The target is a HicB family antitoxin from a type II toxin-antitoxin system of an Omnitrophica bacterium, possibly just one domain of the protein.

Target sequence: MPNTIEIDGFEAAINYDSDLKMFRGEFLGMNGGVDFYARDSEDLEKEALLSLKVFFQMCQEDGVKPQKTD

The site spans a helical face and neighboring strands and loops. The binder is a nanobody, numbered sequentially along its chain rather than by an antibody scheme.

Starting design: QVQLQESGGGLVQPGGSLRLSCAASGSISNFSAMGWYRQAPGKQRELVAAIVGEGNKLYADSVKGRFTISRDNAKNTVYLQMNSLKPEDTAVYYCTARDLGLGVVYWGQGTQVTVSS

Modelled complex:
């Protein structure tokens, strides 16, 4: 399978961005695009959690669900 | 005090492009996120795009693949490149800056984008 990881109960697909020389993650099933970038595995979770935190806070403020329904 | 100044809005035909800019000034030194919301008449304000942390990006599904958010190296200016514009993109676009530690969100006055056939 392509690389996927679970962060705080949410699944993200991981790919390498050769232009930036970084891994790029994107959360699946979100009501929007939510990505993160990291140089190594230690930073992946940190950056993913930051992106989730901001996204969920914005969704809460807007009164929308962060994950897609169907 | 933090002030956000948007520029770059205007009238454009469908399929066209615009580039919005937002410069932040004032006493705040770091933002956890900067980005753009938009509001069309009679609709709720919605997220368009944001840059988070060191360069993580958020996009609404409706603009993903068409809009690109970027930030200059000074960290206080963000840009929204809007391509393949549709009439549905017509709205007032608001710049935002977010400090997660303080729980504060700053808003610009907005810039009008009109996509007219």
């Amino acid at each position: 399978m392509p690389n996927t990881i679970e962060i705080d109960g949410f699944e993200a697909a991981i790919n390498y961005d050769s232009d930036l020389k970084m891994f790029r993650g994107e959360f699946l099933g979100m009501n929007g695009g939510v990505d993160f970038y990291a140089r190594d595995s230690e930073d992946l979770e940190k950056e993913a959690l930051l992106s989730l935190k901001v996204f969920f806070q914005m969704c809460q403020e807007d009164g929308v669900k962060p994950q897609k329904t169907d | 005090q933090v002030q956000l100044q948007e520029s770059g809005g205007g009238l454009v035909q469908p399929g066209g492009s615009l580039r919005l800019s937002c410069a932040a000034s004032g006493s705040i030194s770091n933002f956890s996120a900067m980005g753009w919301y938009r509001q069309a008449p009679g609709k709720q304000r919605e997220l368009v795009a944001a840059i988070v942390g060191e360069g993580n990006k958020l996009y609404a599904d409706s603009v993903k693949g068409r809009f690109t958010i970027s930030r200059d190296n000074a960290k206080n200016t963000v840009y929204l490149q809007m391509n393949s514009l549709k009439p549905e993109d017509t709205a007032v676009y608001y710049c935002t800056a977010r400090d997660l530690g303080l729980g504060v969100v700053y808003w610009g006055q907005g810039t009008q984008v009109t996509v007219s056939s």

Initially, the binder's CDR2 runs alongside target Gly33 to Tyr37 and reaches the helix, which CDR1, CDR3 and framework residues also touch. All structures and outcomes here come from computer prediction, not measurement. Each variant is built on and compared with the current lead, at first the starting design. Edits always refer to the binder.

## Variant 1: position 56

Problem: What does changing asparagine 56 to proline in CDR2 do?

Solution: Predicted affinity falls, and the edit is dropped. Binder Asn56 lies against target Phe36 and hydrogen-bonds to Glu47, Ser51 and the Tyr37 backbone. The variant cannot be placed reliably, plausibly because proline has no hydrogen-bond donor and constrains the loop.

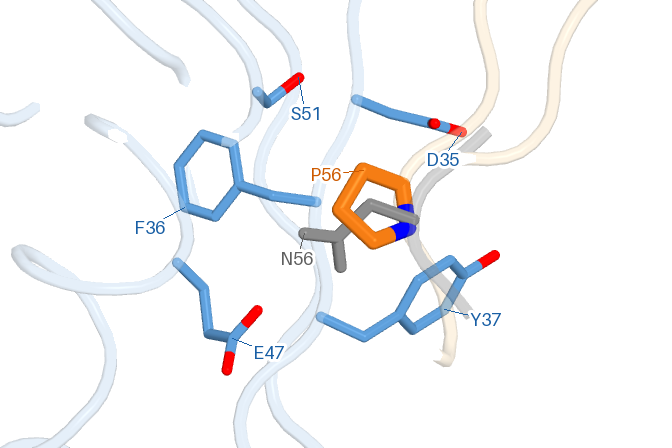
Asparagine 56 to proline, with the old side chain gray, the new one orange, and target residues including Phe36, Glu47 and Ser51 blue. Only one of the repeated predictions is pictured each time, with dashes for its possible hydrogen bonds; a bond that most other predictions lack is treated as absent in the text.

## Variant 2: positions 58 and 101

Problem: How does leucine 58 to isoleucine in CDR2 fare with glycine 101 to arginine in CDR3?

Solution: This variant is predicted to bind far more tightly and becomes the current lead. Binder Leu58 touches target Val34, Val54 and Phe55; isoleucine keeps the helical pair. Position 101 has no consistent partner before or after. Elsewhere, binder Tyr37 gains a hydrogen bond to target Glu61. Isoleucine's branched shape may suit this hydrophobic patch, but neither edit can be credited alone.

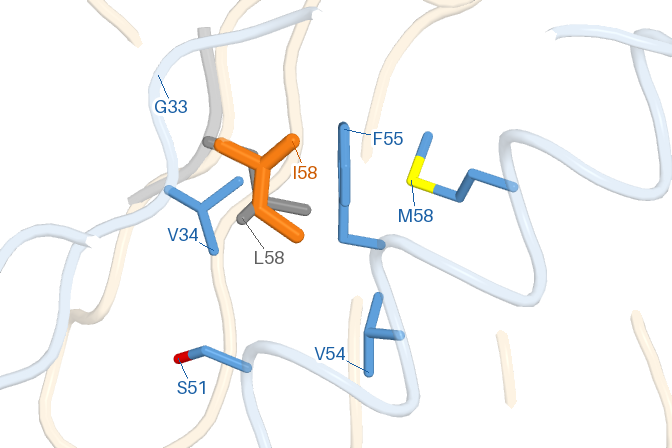
Leucine 58 to isoleucine near target Val34, Val54 and Phe55.

## Variant 3: position 100

Problem: What follows from leucine 100 to phenylalanine in CDR3?

Solution: The edit is predicted to be very harmful and is discarded. Like leucine, the ring contacts target Val54, and it adds Gln57, but binder Tyr37 loses its hydrogen bond to target Glu61. The bulkier side chain may shift how the binder sits.

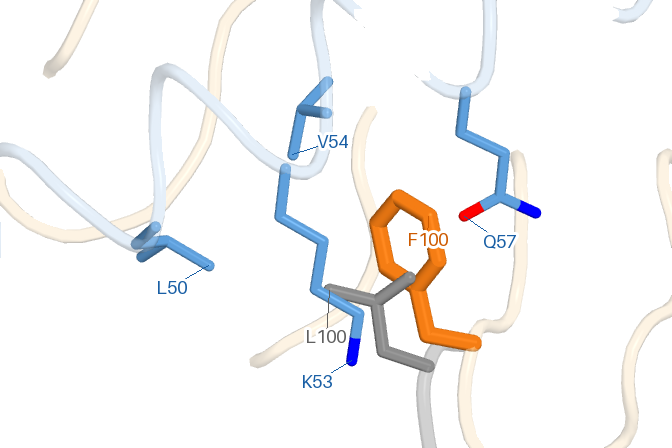
Leucine 100 to phenylalanine beside target Lys53, Val54 and Gln57.

## Variant 4: positions 54 and 98

Problem: What happens with glutamate 54 to arginine in CDR2 plus arginine 98 to tyrosine in CDR3?

Solution: Predicted affinity falls sharply, so the current lead stays. Binder Glu54 sits near the like-charged target Glu47, which makes arginine look attractive. However, tyrosine cannot reproduce binder Arg98's salt bridge to target Glu61. That loss may dominate, though no dependable pose emerges and the edits cannot be separated.

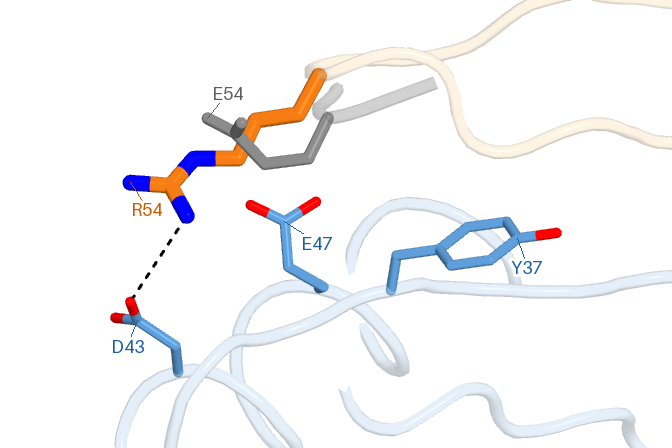
Glutamate 54 to arginine near target Tyr37, Asp43 and Glu47.

## Variant 5: position 58

Problem: What is the effect of isoleucine 58 to alanine?

Solution: The variant is predicted to bind much more weakly and is rejected. Its placement becomes uncertain. Alanine's methyl group is probably too small to cover target Val54 and Phe55 as isoleucine does.

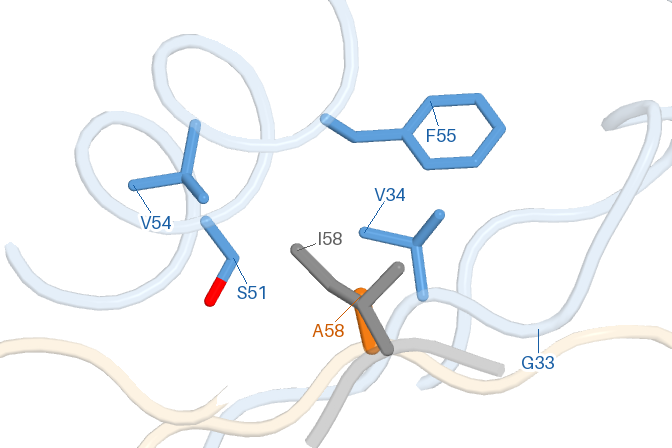
Isoleucine 58 to alanine near target Val34, Val54 and Phe55.

## Variant 6: positions 58 and 59

Problem: How do isoleucine 58 to glycine and tyrosine 59 to glutamine perform together?

Solution: The pair is predicted to be strongly deleterious, and neither is kept. No trustworthy complex results. Binder Tyr59 bonds to target Gly33 backbone to backbone, which glutamine could also do. Glycine removes the side chain covering target Val54 and Phe55, making it the likelier cause given Variant 5.

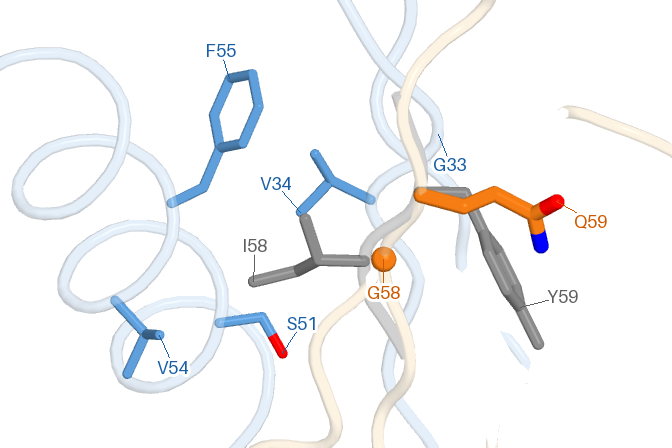
Isoleucine 58 to glycine and tyrosine 59 to glutamine, overlaid on the earlier design's pose near target Gly33, Val54 and Phe55.

## Variant 7: positions 56 and 57

Problem: What comes of asparagine 56 to phenylalanine with lysine 57 to serine?

Solution: These edits are predicted to diminish binding greatly and are set aside. The pose is unreliable. Binder Lys57 holds target Asp35 through its backbone, which serine retains. Phenylalanine, however, cannot supply asparagine's hydrogen bonds to target Glu47 and Ser51, so it is the stronger suspect.

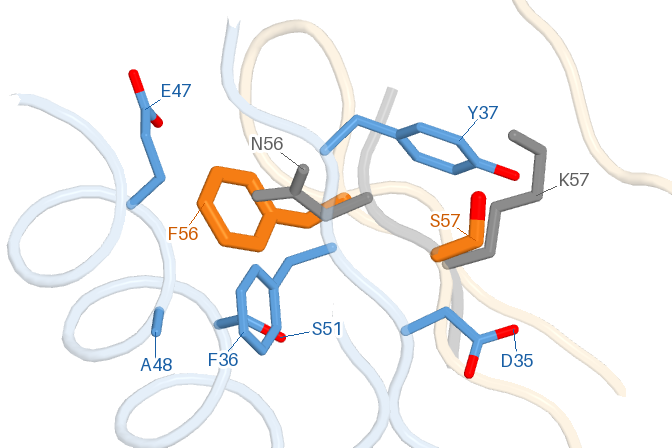
Asparagine 56 to phenylalanine and lysine 57 to serine near target Asp35, Phe36, Glu47 and Ser51.

## Variant 8: positions 56 and 100

Problem: What about asparagine 56 to tryptophan with leucine 100 to tyrosine?

Solution: Predicted affinity again falls steeply, leaving the current lead in place. The variant has no well-defined docking. Large rings replace both the small amide bonded to target Glu47 and Ser51 and the leucine on target Val54. Either could be responsible.

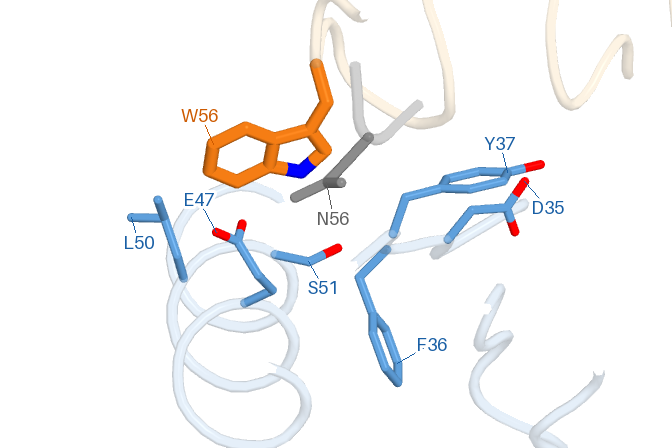
Asparagine 56 to tryptophan near target Phe36, Glu47 and Ser51.

## Variant 9: position 55

Problem: What does glycine 55 to leucine in CDR2 do?

Solution: The edit is predicted to boost binding, giving a new current lead. Glycine only grazes target Asp35 and Tyr37, whereas leucine rests against target Met22 and Tyr37, probably burying exposed hydrophobic surface. Binder Glu54 also loses contact with target Glu47, giving up a hydrogen bond but perhaps easing repulsion.

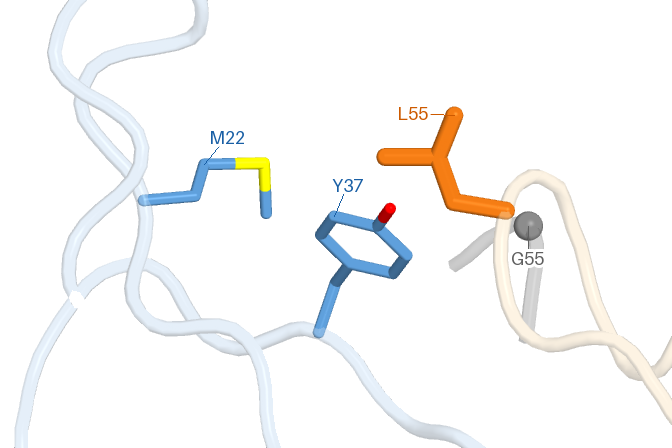
Glycine 55 to leucine beside target Met22 and Tyr37.

## Variant 10: positions 56 and 58

Problem: How does asparagine 56 to isoleucine fare with isoleucine 58 to valine?

Solution: The combination is predicted to be very harmful and is not adopted. Binder Ile56 touches target Leu50 and Ser51 but lacks asparagine's hydrogen bonds. Binder Val58 keeps target Val34 and Phe55 yet loses Val54, as does binder Ala33. Both polar anchoring and hydrophobic coverage appear to suffer, in unknown shares.

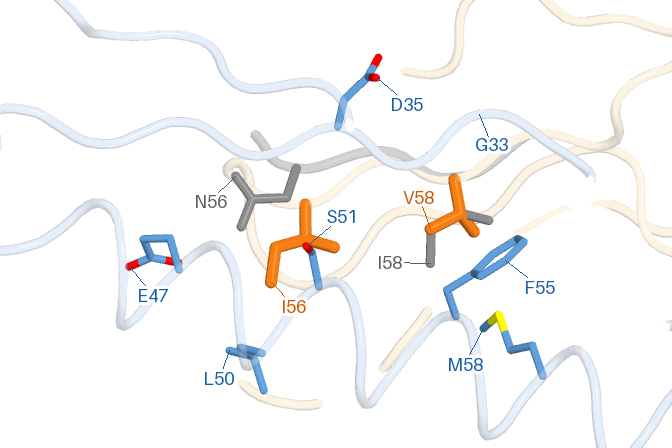
Asparagine 56 to isoleucine and isoleucine 58 to valine near target Leu50, Ser51 and Phe55.

## Variant 11: position 103

Problem: What follows from glycine 103 to serine in CDR3?

Solution: The edit is predicted to be neutral and is not kept. Neither residue engages the target consistently, and a contact gained between binder Leu100 and target Val54 makes no evident difference.

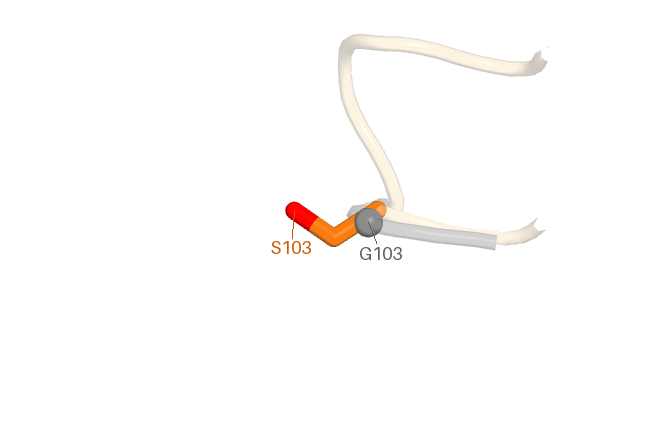
Glycine 103 to serine, with no target residue close enough to draw.

## Variant 12: position 102

Problem: What is the effect of leucine 102 to glutamate in CDR3?

Solution: Predicted affinity holds about level, and the current lead stays. Neither side chain has a lasting target contact, which probably explains why a new charge is tolerated.

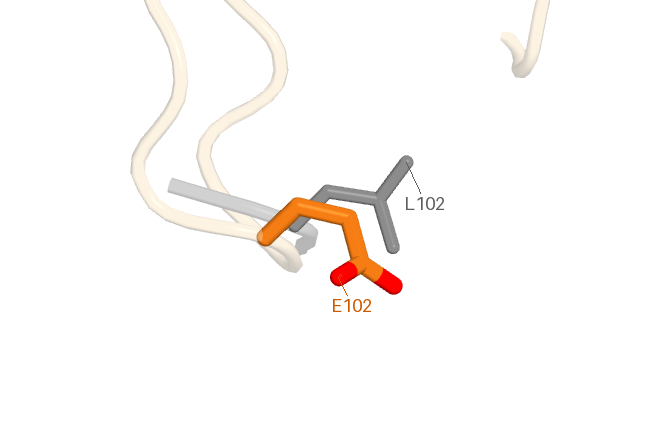
Leucine 102 to glutamate, with no target residue near enough to show.

## Variant 13: positions 56 and 59

Problem: What happens with asparagine 56 to arginine plus tyrosine 59 to leucine?

Solution: This variant is predicted to bind far more weakly and is dropped. Its pose is uncertain. Arginine could in principle pair with target Glu47, but may be too long for asparagine's niche. Leucine could keep the backbone bond to target Gly33, although its share of the loss is unresolved.

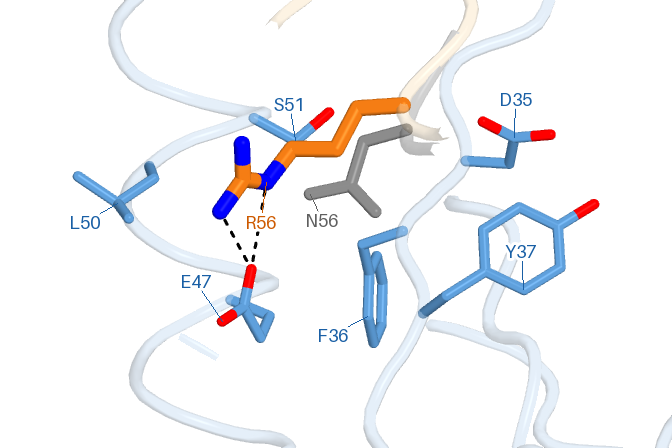
Asparagine 56 to arginine near target Phe36, Glu47 and Ser51.

## Variant 14: position 52

Problem: What does valine 52 to arginine in CDR2 do?

Solution: The edit is predicted to be harmless but no better, so valine stays. Valine touches target Leu50, Ser51 and Val54. Arginine keeps Leu50, hydrogen-bonds to Ser51 and forms a salt bridge with Glu47. However, binder positions 52 and 33 both lose target Val54, so polar gains may merely offset lost hydrophobic contact.

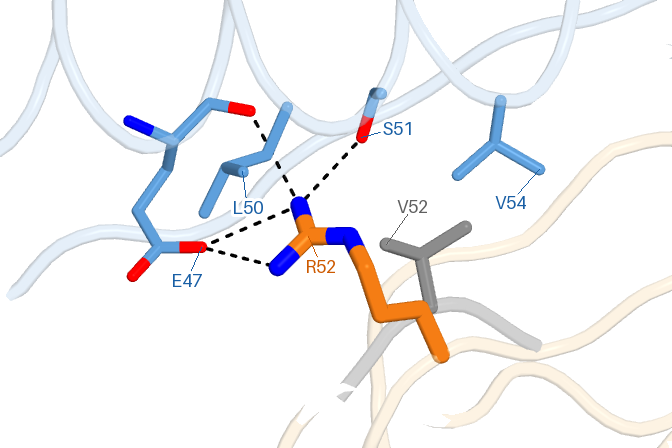
Valine 52 to arginine among target Glu47, Leu50, Ser51 and Val54.

## Variant 15: position 55

Problem: How does leucine 55 to methionine fare?

Solution: Predicted affinity is essentially unchanged, and leucine remains. Methionine meets the same target residues, Met22 and Tyr37, suggesting that this patch accepts different hydrophobic shapes.

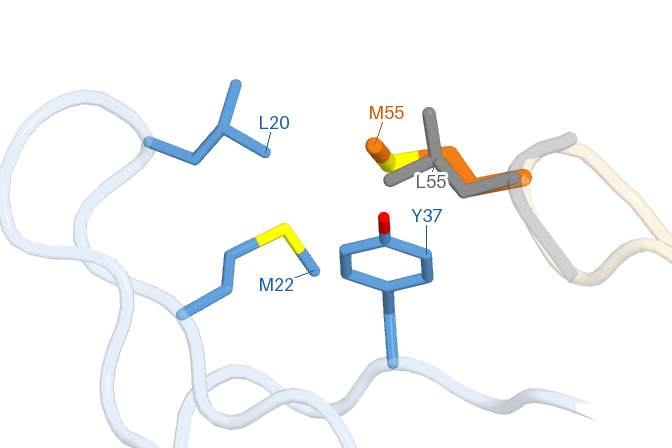
Leucine 55 to methionine near target Leu20, Met22 and Tyr37.

## Variant 16: position 99

Problem: What comes of aspartate 99 to serine in CDR3?

Solution: The edit is predicted to be beneficial, and this variant becomes the current lead. Neither residue makes a persistent target contact. Elsewhere, binder Arg98 gains a hydrogen bond to target Gln57, and binder Tyr37 switches its hydrogen bond from target Glu61 to Asp62. Removing a negative charge may help against an acidic target, but the contacts do not settle the cause.

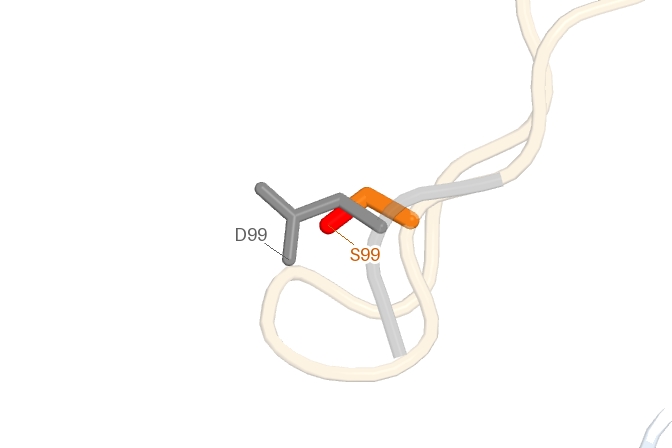
Aspartate 99 to serine, with no target residue close enough to draw.

## Variant 17: position 55

Problem: What follows from leucine 55 to glycine?

Solution: Predicted affinity falls, so leucine is retained. Glycine loses target Met22 and only brushes target Tyr37. This mirrors Variant 9 and supports the value of covering that patch.

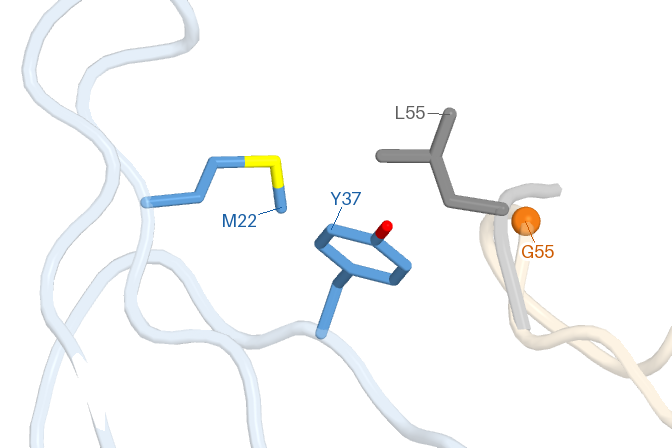
Leucine 55 to glycine beside target Met22 and Tyr37.

## Variant 18: position 55

Problem: What is the effect of leucine 55 to tyrosine?

Solution: The edit is predicted to be neutral and is not carried forward. The ring still covers target Met22 and Tyr37, while binder Asn56 loses its hydrogen bond to target Ser51. The patch seems to allow extra bulk without rewarding it.

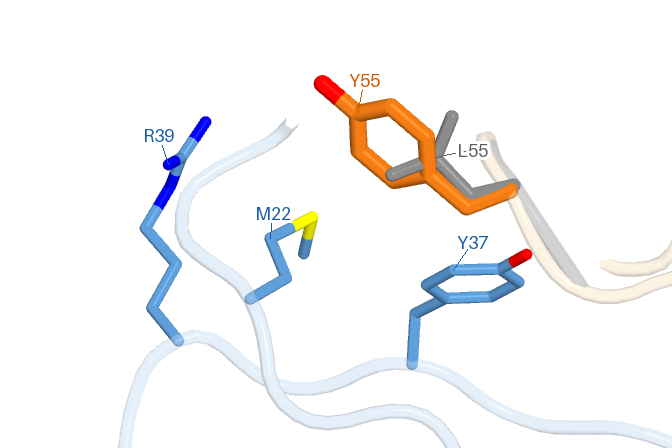
Leucine 55 to tyrosine near target Met22, Tyr37 and Arg39.

## What this target wants

The best design is Variant 16, which carries glycine 55 to leucine, leucine 58 to isoleucine, aspartate 99 to serine and glycine 101 to arginine. It is predicted to bind far more tightly than the starting design, with a confidently modelled interface.

Final design: QVQLQESGGGLVQPGGSLRLSCAASGSISNFSAMGWYRQAPGKQRELVAAIVGELNKIYADSVKGRFTISRDNAKNTVYLQMNSLKPEDTAVYYCTARSLRLGVVYWGQGTQVTVSS

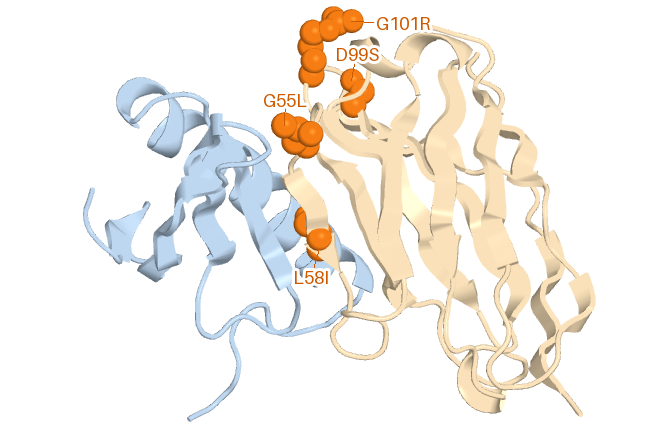
The whole final complex, with the target pale blue, the binder pale orange and side chains that differ from the start as orange spheres.

The predictions favor a CDR2 whose backbone, at positions 57 and 59, pairs with target Asp35 and Gly33. Binder position 56 is best left as asparagine, bonded to target Glu47, Ser51 and the Tyr37 backbone; every replacement fares worse, though only proline is tested alone. Position 58 needs a substantial aliphatic side chain, such as isoleucine, against target Val34, Val54 and Phe55. Position 55 needs hydrophobic bulk over target Met22 and Tyr37, and leucine, methionine and tyrosine serve about equally.

Around this core, the modelled interface retains salt bridges from binder Arg98, Asp61 and Lys64 to target Glu61, Lys68 and Glu26 respectively, the last two untested. Serine is favored over aspartate at binder position 99, while positions 52, 102 and 103 tolerate the changes tried. The predictions argue against small residues at 58, glycine at 55, aromatic rings at 100, and giving up the amide at 56.